# An antibody Fv against a FeoA-like domain

The binder covered a loop carrying leucine and phenylalanine, along with neighbouring strand and helix surfaces, on a bacterial ferrous iron transporter FeoA-like domain-containing protein. All structures and binding outcomes here were predicted by a model, not measured.

Target: MFIYRHRHHHRDTETDKTSLADIDDGQSGTIVSIFGGRALTKRLADLGLKEGTQIKVIGKTLFSGPVQIEVCGSRLALGRGLASKIIMELK

Starting Fv: VH: QVQLVQSGAEVKKPGASVKVSCKASGYTSTDENVHWVRQAPGQGLEWMGRIEILLGFTKYAPRLQDRVTMTRDTSTSTVYMELSSLRSEDTAVYYCARENYETDDEYWGQGTTVTVSS VL: DVVMTQSPLSLPVTLGQPASISCKSSQSLLFFYGTNGLHWFQQRPGQSPRRLIYKASIRDSGVPDRFSGSGSGTDFTLKISRVEAEDVGVYYCMQIKQYPLTFGQGTRLEIK

Co-folded model of the target and the binder:
Amino acid sequence: MFIYRHRHHHRDTETDKTSLADIDDGQSGTIVSIFGGRALTKRLADLGLKEGTQIKVIGKTLFSGPVQIEVCGSRLALGRGLASKIIMELK
Amino acid sequence: QVQLVQSGAEVKKPGASVKVSCKASGYTSTDENVHWVRQAPGQGLEWMGRIEILLGFTKYAPRLQDRVTMTRDTSTSTVYMELSSLRSEDTAVYYCARENYETDDEYWGQGTTVTVSS
Amino acid sequence: DVVMTQSPLSLPVTLGQPASISCKSSQSLLFFYGTNGLHWFQQRPGQSPRRLIYKASIRDSGVPDRFSGSGSGTDFTLKISRVEAEDVGVYYCMQIKQYPLTFGQGTRLEIK
Repeated sequence: MFIYRHRHHHRDTETDKTSLADIDDGQSGTIVSIFGGRALTKRLADLGLKEGTQIKVIGKTLFSGPVQIEVCGSRLALGRGLASKIIMELK
Repeated sequence: QVQLVQSGAEVKKPGASVKVSCKASGYTSTDENVHWVRQAPGQGLEWMGRIEILLGFTKYAPRLQDRVTMTRDTSTSTVYMELSSLRSEDTAVYYCARENYETDDEYWGQGTTVTVSS
Repeated sequence: DVVMTQSPLSLPVTLGQPASISCKSSQSLLFFYGTNGLHWFQQRPGQSPRRLIYKASIRDSGVPDRFSGSGSGTDFTLKISRVEAEDVGVYYCMQIKQYPLTFGQGTRLEIK
């Protein structure tokens, strides 16, 4: 297998990633990181939201409104500030 | 009290680029989006795009996405909008608008006139 | 793109009388929680736009109570119960339901 890691000069861009707040209604993605401290990360993990968790966006406002998500068959509403700190990779 | 102060008026030739700054004074927050909206003379408002302050994610209007770049410098509370390959139809007043998605507060800059002429 | 259509485009009003501006969207602006992704802006002559109403019906801080917003889905209305001289300007609706964000064409309010 041809490995490109050193030959690409790995661009450290976030072009393949977005925040949960920017995922379109009806789309799904996987949590890849959470921007914040250990306390925030633990609180989200207690809600079932940790790295590797798959999330579907059910509905949202674009600005200050909540983001409704589906995780493991259950629905949650997250404030926009919290949703903006959850980094996603789309499928 | 938050105020947005934009950089001064610019006169450019077709094909050039312009970079407009938008600096917030007073309170700083990372729970914000900054939008850029332009208004050609005698015309209505056109949304150009926005940048999210915390992590720098952008969304651009499809009509402009190959020519517009938005960046932020959180250390100076400044957002930049750069528009390249200027044309005469890019002549407009360019506004920044900063909205806080935790408080619903919204503030507008004073506008920056960009004139593109031969 | 969501198309926003305002009517009328020109609105001469007698001082002290009511004014009403319509905004229609090509798609529903209703979010899951029953809020609508529609803002109203005022632009006085020579000034930057100012948000008056957000989420269709919520007045911004410092906006007089003679301004009100109503409607849902695709049909929205901004009302001024008693027009004052300071209300002269152009009024825009803007949808925030999906990118790109789009404005109506504007309604010019003038005192006749």

Numbering is sequential along each chain. Binder residues are marked heavy or light, and unmarked residues are the target's. Each design was made from and compared with the incumbent, the best so far.

## The flanks of the target loop

The first design, heavy p.Tyr101Gly, was predicted to weaken binding greatly. In CDR-H3, the tyrosine had rested against Ser64, Arg80 and Gly81. Glycine gave no reliable complex, plausibly because it removed that surface and loosened the backbone.

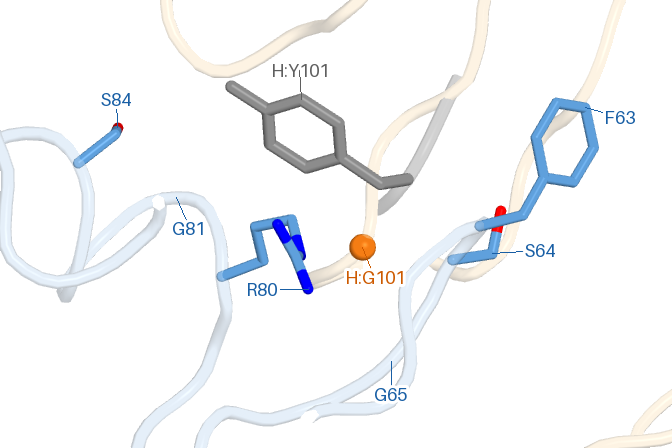
Heavy p.Tyr101Gly near Ser64, Arg80 and Gly81, with the old side chain gray, the new residue orange and the target blue. In every panel, a dashed line is a polar contact in that particular model; the text goes by what most predictions agree on, which may be fewer bonds.

Light p.Phe32Ile with p.Tyr33Asp was far less likely to bind, by the model. These CDR-L1 rings had covered Gln68 and Pro66, respectively. With both gone, the Fv could not be placed confidently.

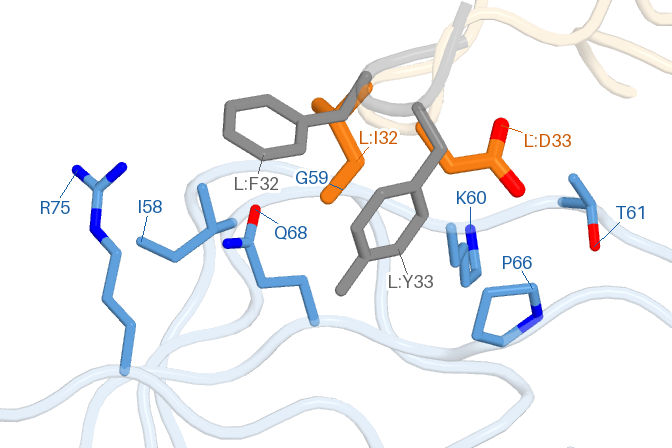
Light p.Phe32Ile and p.Tyr33Asp, overlaid on the earlier pose near Pro66 and Gln68.

Combining heavy p.Lys59Tyr with light p.Phe32Tyr and p.Gln98Asn sharply weakened predicted binding. The original residues had met Asp22, Gln68 and, faintly, Leu62. No dependable pose emerged, and no single change could be blamed.

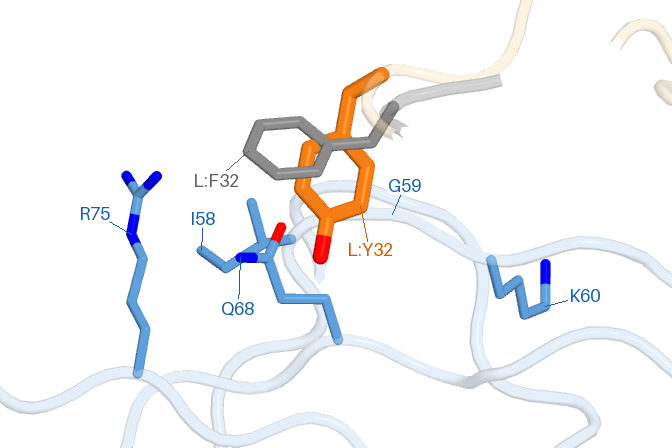
Light p.Phe32Tyr, overlaid on the earlier pose near Ile58, Gly59 and Gln68.

## The heavy chain along the helices and strands

Heavy p.Glu102Leu was predicted to strengthen binding greatly and became the incumbent. Glutamate had hydrogen-bonded to the Gly81 backbone, whereas leucine only grazed that residue, and heavy Phe57 lost contact with Ile87. These contacts did not explain the gain, though leucine may have avoided the cost of partly burying a charge.

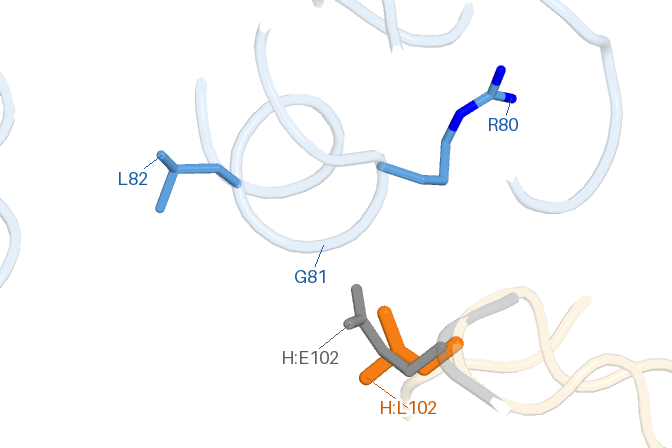
Heavy p.Glu102Leu beside Arg80, Gly81 and Leu82.

The model rated heavy p.Leu55Gln, p.Gly56Asn and p.Phe57Tyr together far less likely to bind. In CDR-H2, the leucine had lain against Phe35 and Ile87, and the phenylalanine along Lys17, Thr18 and Ser19, while the glycine had no steady partner. Added polarity may have suited this patch poorly, but the new pose was too uncertain to tell.

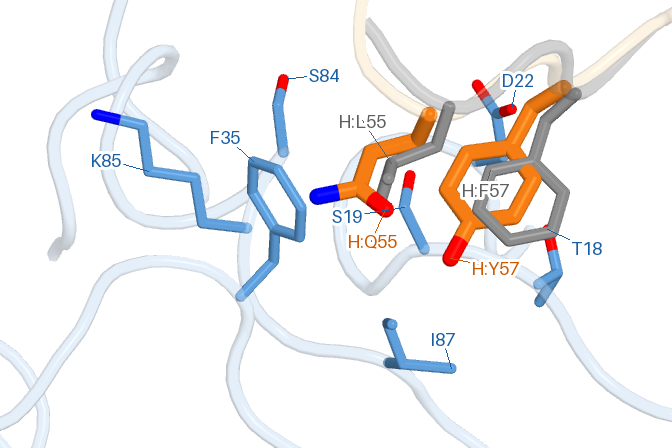
Heavy p.Phe57Tyr and p.Leu55Gln, overlaid on the earlier pose near Thr18, Phe35 and Ile87.

## CDR-L1 and the stretch from Lys60 to Pro66

Predicted binding fell steeply with heavy p.Thr58Asn plus light p.Tyr33Arg and p.Ile96Thr. The replaced threonine had no regular contact, but the tyrosine had covered Thr61 and Pro66, and the isoleucine Phe63. Two packing residues became charged or polar, and no convincing complex formed.

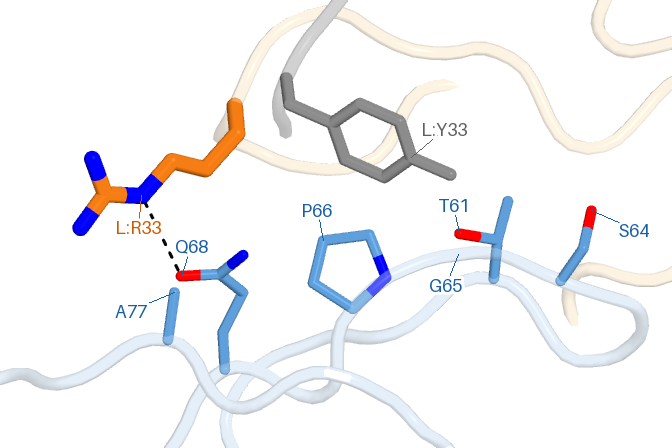
Light p.Tyr33Arg near Thr61, Pro66 and Gln68.

Light p.Gly37Asp alone was much less likely to bind, by the model. The glycine had made no lasting contact and the variant had no trustworthy pose, leaving the cause unclear.

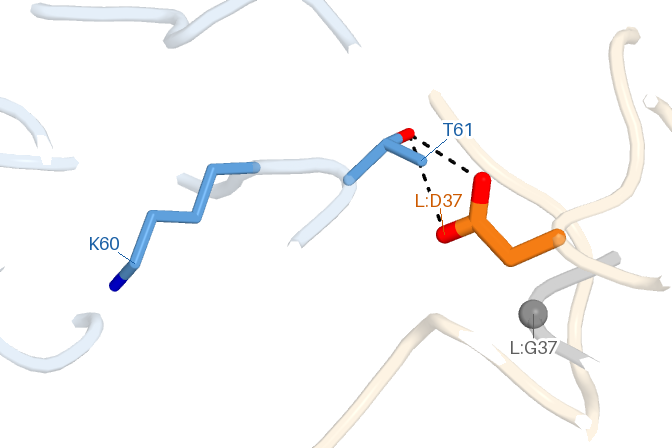
Light p.Gly37Asp beside Lys60 and Thr61.

Heavy p.Glu99His with light p.Phe31His and p.Gly37Asp was predicted to strengthen binding, and all three were carried forward. Heavy His99 stayed against Phe63, without glutamate's negative charge. Light His31 kept Lys60 and Thr61, added Gly59 and hydrogen-bonded to the Lys60 backbone, while light Asp37 reached Thr61. Light Tyr33 exchanged its Thr61 contact for a bond to the Pro66 backbone, and light Lys55 lost one to the Ser64 backbone. The aspartate's effect apparently depended on its companions.

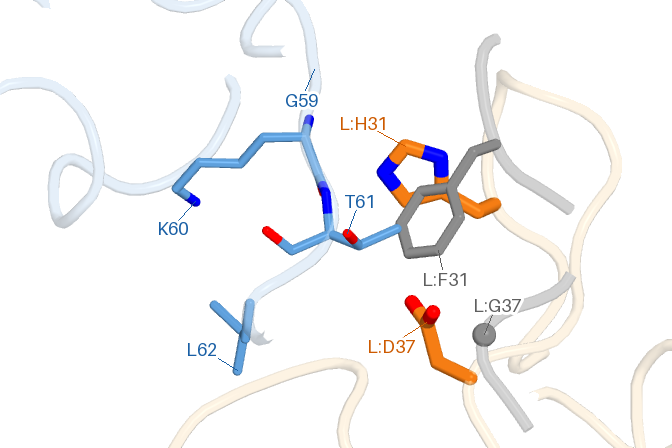
Light p.Phe31His and p.Gly37Asp near Gly59, Lys60 and Thr61.

Heavy p.His99Asp with light p.Tyr33Asp and p.Asp37Gly greatly weakened modelled binding. Heavy Asp99 scarcely reached Phe63, light Asp33 lost the backbone bond and most packing at Pro66, and light Gly37 let go of Thr61. Light Phe32 picked up Pro66, but short acids seemed poor replacements for rings beside nonpolar residues.

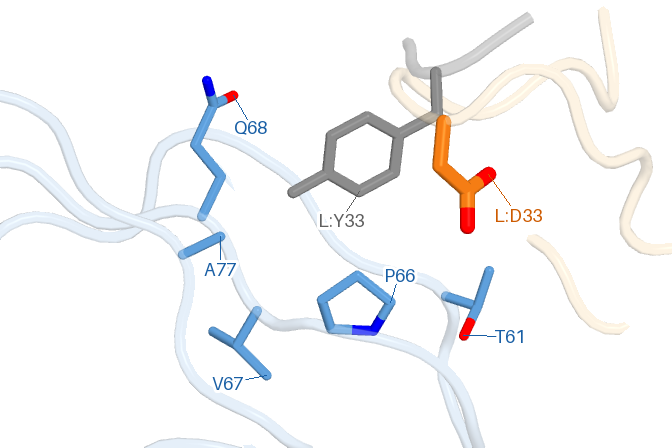
Light p.Tyr33Asp near Thr61 and Pro66.

Light p.Thr35Asn left predicted binding essentially unchanged, and the incumbent stayed. Threonine had only brushed Thr61, so asparagine's lack of a partner probably cost little.

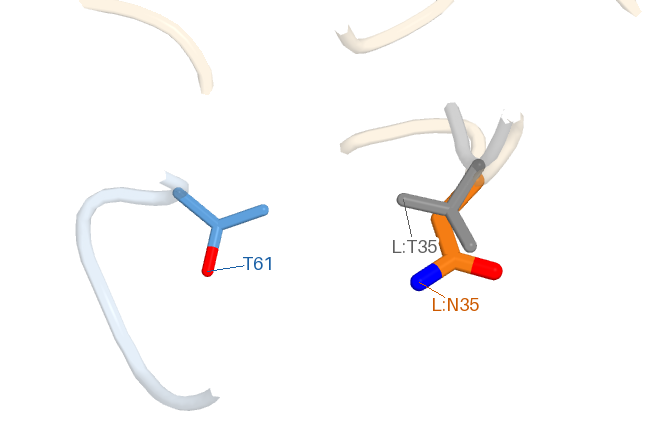
Light p.Thr35Asn beside Thr61.

## The Thr18 strand, Ser64 and the Arg80 helix

Heavy p.Phe57Gln made binding far less likely, by the model. Glutamine touched and hydrogen-bonded to Thr18 but gave up Lys17 and Ser19, and heavy Lys59 left Asp22. The new bond apparently could not replace a broad ring lying along the strand.

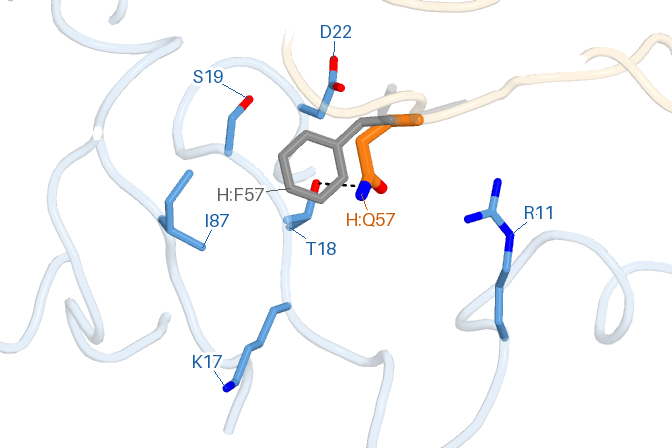
Heavy p.Phe57Gln near Lys17, Thr18, Ser19 and Asp22.

A large predicted weakening followed heavy p.His99Asn and p.Tyr101Phe with light p.Tyr33Phe. Heavy Asn99 still met Phe63. Heavy Tyr101 had by now lain against Arg80 and Ser84, and phenylalanine kept only Arg80. Light Phe33 covered Pro66 without the backbone bond. The missing hydroxyls may have mattered, though neither was tested alone.

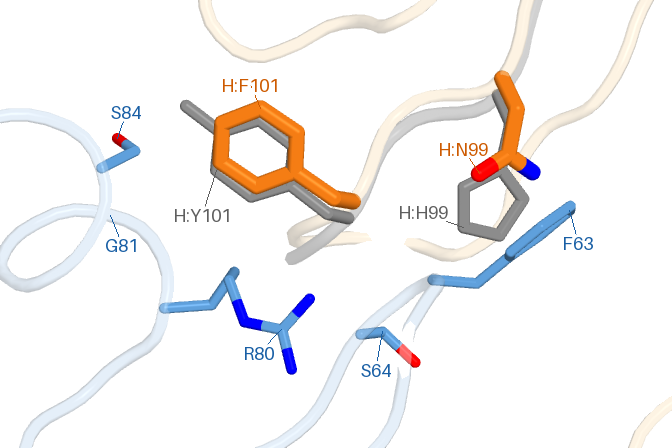
Heavy p.Tyr101Phe and p.His99Asn near Phe63, Arg80 and Ser84.

Light p.Asp37Thr with p.Lys55Gly was predicted to weaken binding. Threonine only skimmed Thr61, where aspartate had packed, and glycine lost the lysine's remaining hydrogen bond to Ser64. Either loss could have contributed.

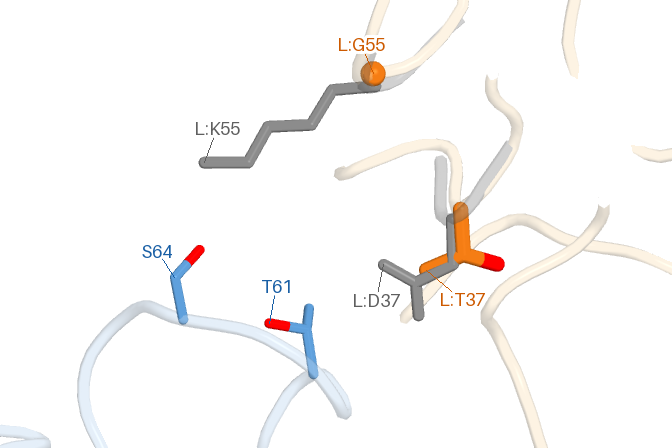
Light p.Asp37Thr and p.Lys55Gly beside Thr61 and Ser64.

With heavy p.Arg50Lys and p.Tyr101Asn plus light p.Tyr99Leu, the model found binding much less likely. Heavy Lys50 preserved the Asp22 salt bridge, and light Leu99 still met Leu62. Heavy Asn101 touched Phe63 instead of Arg80 and Ser84, making lost helix coverage a plausible but unproven cause.

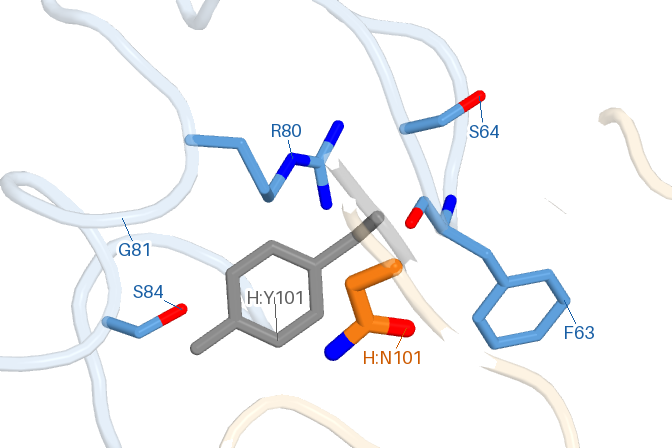
Heavy p.Tyr101Asn near Phe63, Arg80 and Ser84.

On its own, heavy p.Tyr101Val weakened predicted binding. Valine retained Arg80 but not Ser84, suggesting that a short hydrophobic group did only part of tyrosine's job.

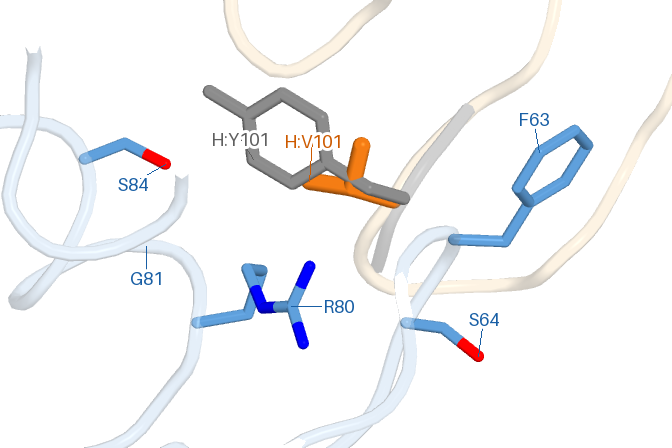
Heavy p.Tyr101Val near Arg80 and Ser84.

## The Phe63 pocket and its surroundings

Heavy p.Tyr101Trp with light p.Tyr33Arg and p.Ile96Phe was far less likely to bind, by the model. The changes altered the partners of the Arg80 helix, Pro66 and Phe63 at once. Without a credible pose, the effects of bulk and charge could not be separated.

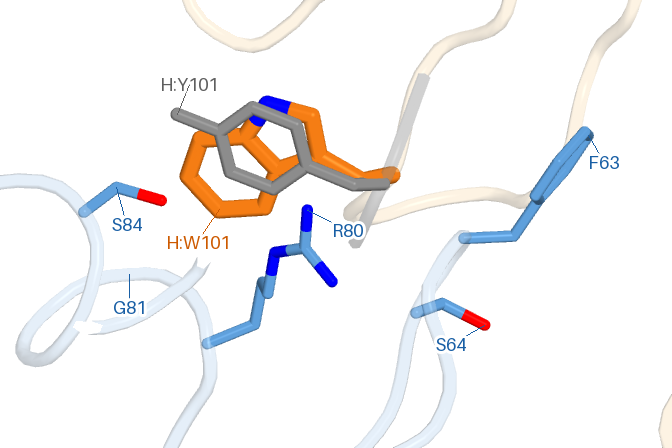
Heavy p.Tyr101Trp near Phe63, Arg80 and Ser84.

Light p.His31Asn with p.Ile96Tyr was predicted to strengthen binding and became the incumbent. Asparagine kept only Thr61, giving up Gly59 and Lys60, while tyrosine replaced isoleucine against Phe63. Light Tyr33 spread onto Lys60 and Thr61, and light Lys55 lost its Ser64 bond. Better aromatic packing may have outweighed the lost hydrogen bonds, but neither change was isolated.

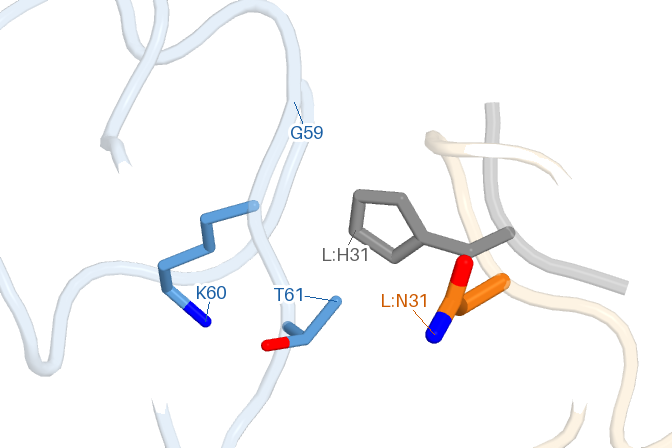
Light p.His31Asn beside Gly59, Lys60 and Thr61.

Heavy p.Lys59His with p.His99Val weakened modelled binding severely. The new residues lost Asp22 and Phe63, respectively, and the pose shifted. Heavy Asp104 lost its Ser64 bond and light His39 left Phe63. A new bond from heavy Tyr101 to Ser84 and contact between light Tyr99 and Phe63 evidently did not compensate.

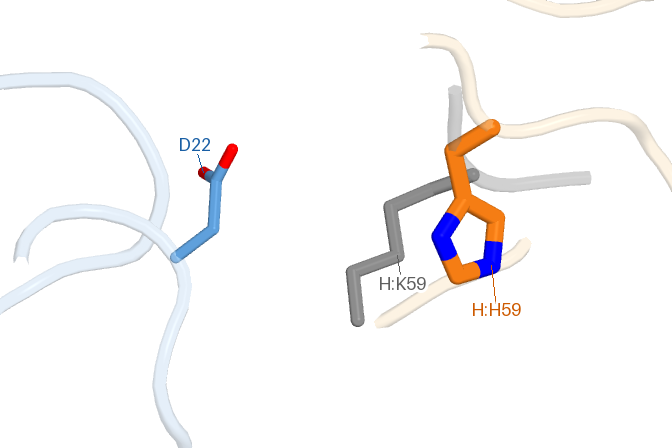
Heavy p.Lys59His beside Asp22.

## The whole interface

The best design carried heavy p.Glu99His and p.Glu102Leu with light p.Phe31Asn, p.Gly37Asp and p.Ile96Tyr. By the model, it had a confident interface and was far more likely to bind than the start.

Final Fv: VH: QVQLVQSGAEVKKPGASVKVSCKASGYTSTDENVHWVRQAPGQGLEWMGRIEILLGFTKYAPRLQDRVTMTRDTSTSTVYMELSSLRSEDTAVYYCARHNYLTDDEYWGQGTTVTVSS VL: DVVMTQSPLSLPVTLGQPASISCKSSQSLLNFYGTNDLHWFQQRPGQSPRRLIYKASIRDSGVPDRFSGSGSGTDFTLKISRVEAEDVGVYYCMQYKQYPLTFGQGTRLEIK

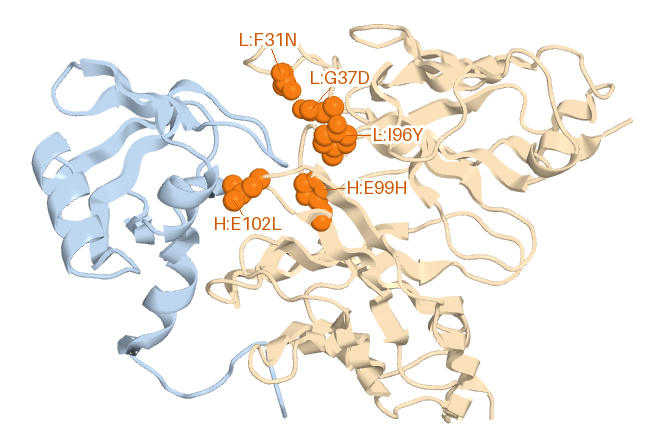
The final complex, with the target pale blue, the binder pale orange and side chains differing from the start as orange spheres.

The predictions favored enclosing Phe63 with rings and nonpolar groups: heavy His35 and His99, and light His39, Tyr96 and Leu101, with light Tyr99 on Leu62. Alongside, they favored aromatics at light 32 and 33, the latter a tyrosine bonded to the Pro66 backbone.

On the heavy side, they favored tyrosine at 101 and leucine over glutamate at 102 against the Arg80 helix, and phenylalanine at 57 along the strand. The best design also kept heavy Leu54 and Leu55 on Phe35, heavy Arg50 and Lys59 at Asp22, and heavy Asp104 bonded to Ser64. The predictions generally argued against trading the rings at heavy 57, heavy 101 or light 33 for small, polar or charged side chains, even where a new hydrogen bond formed.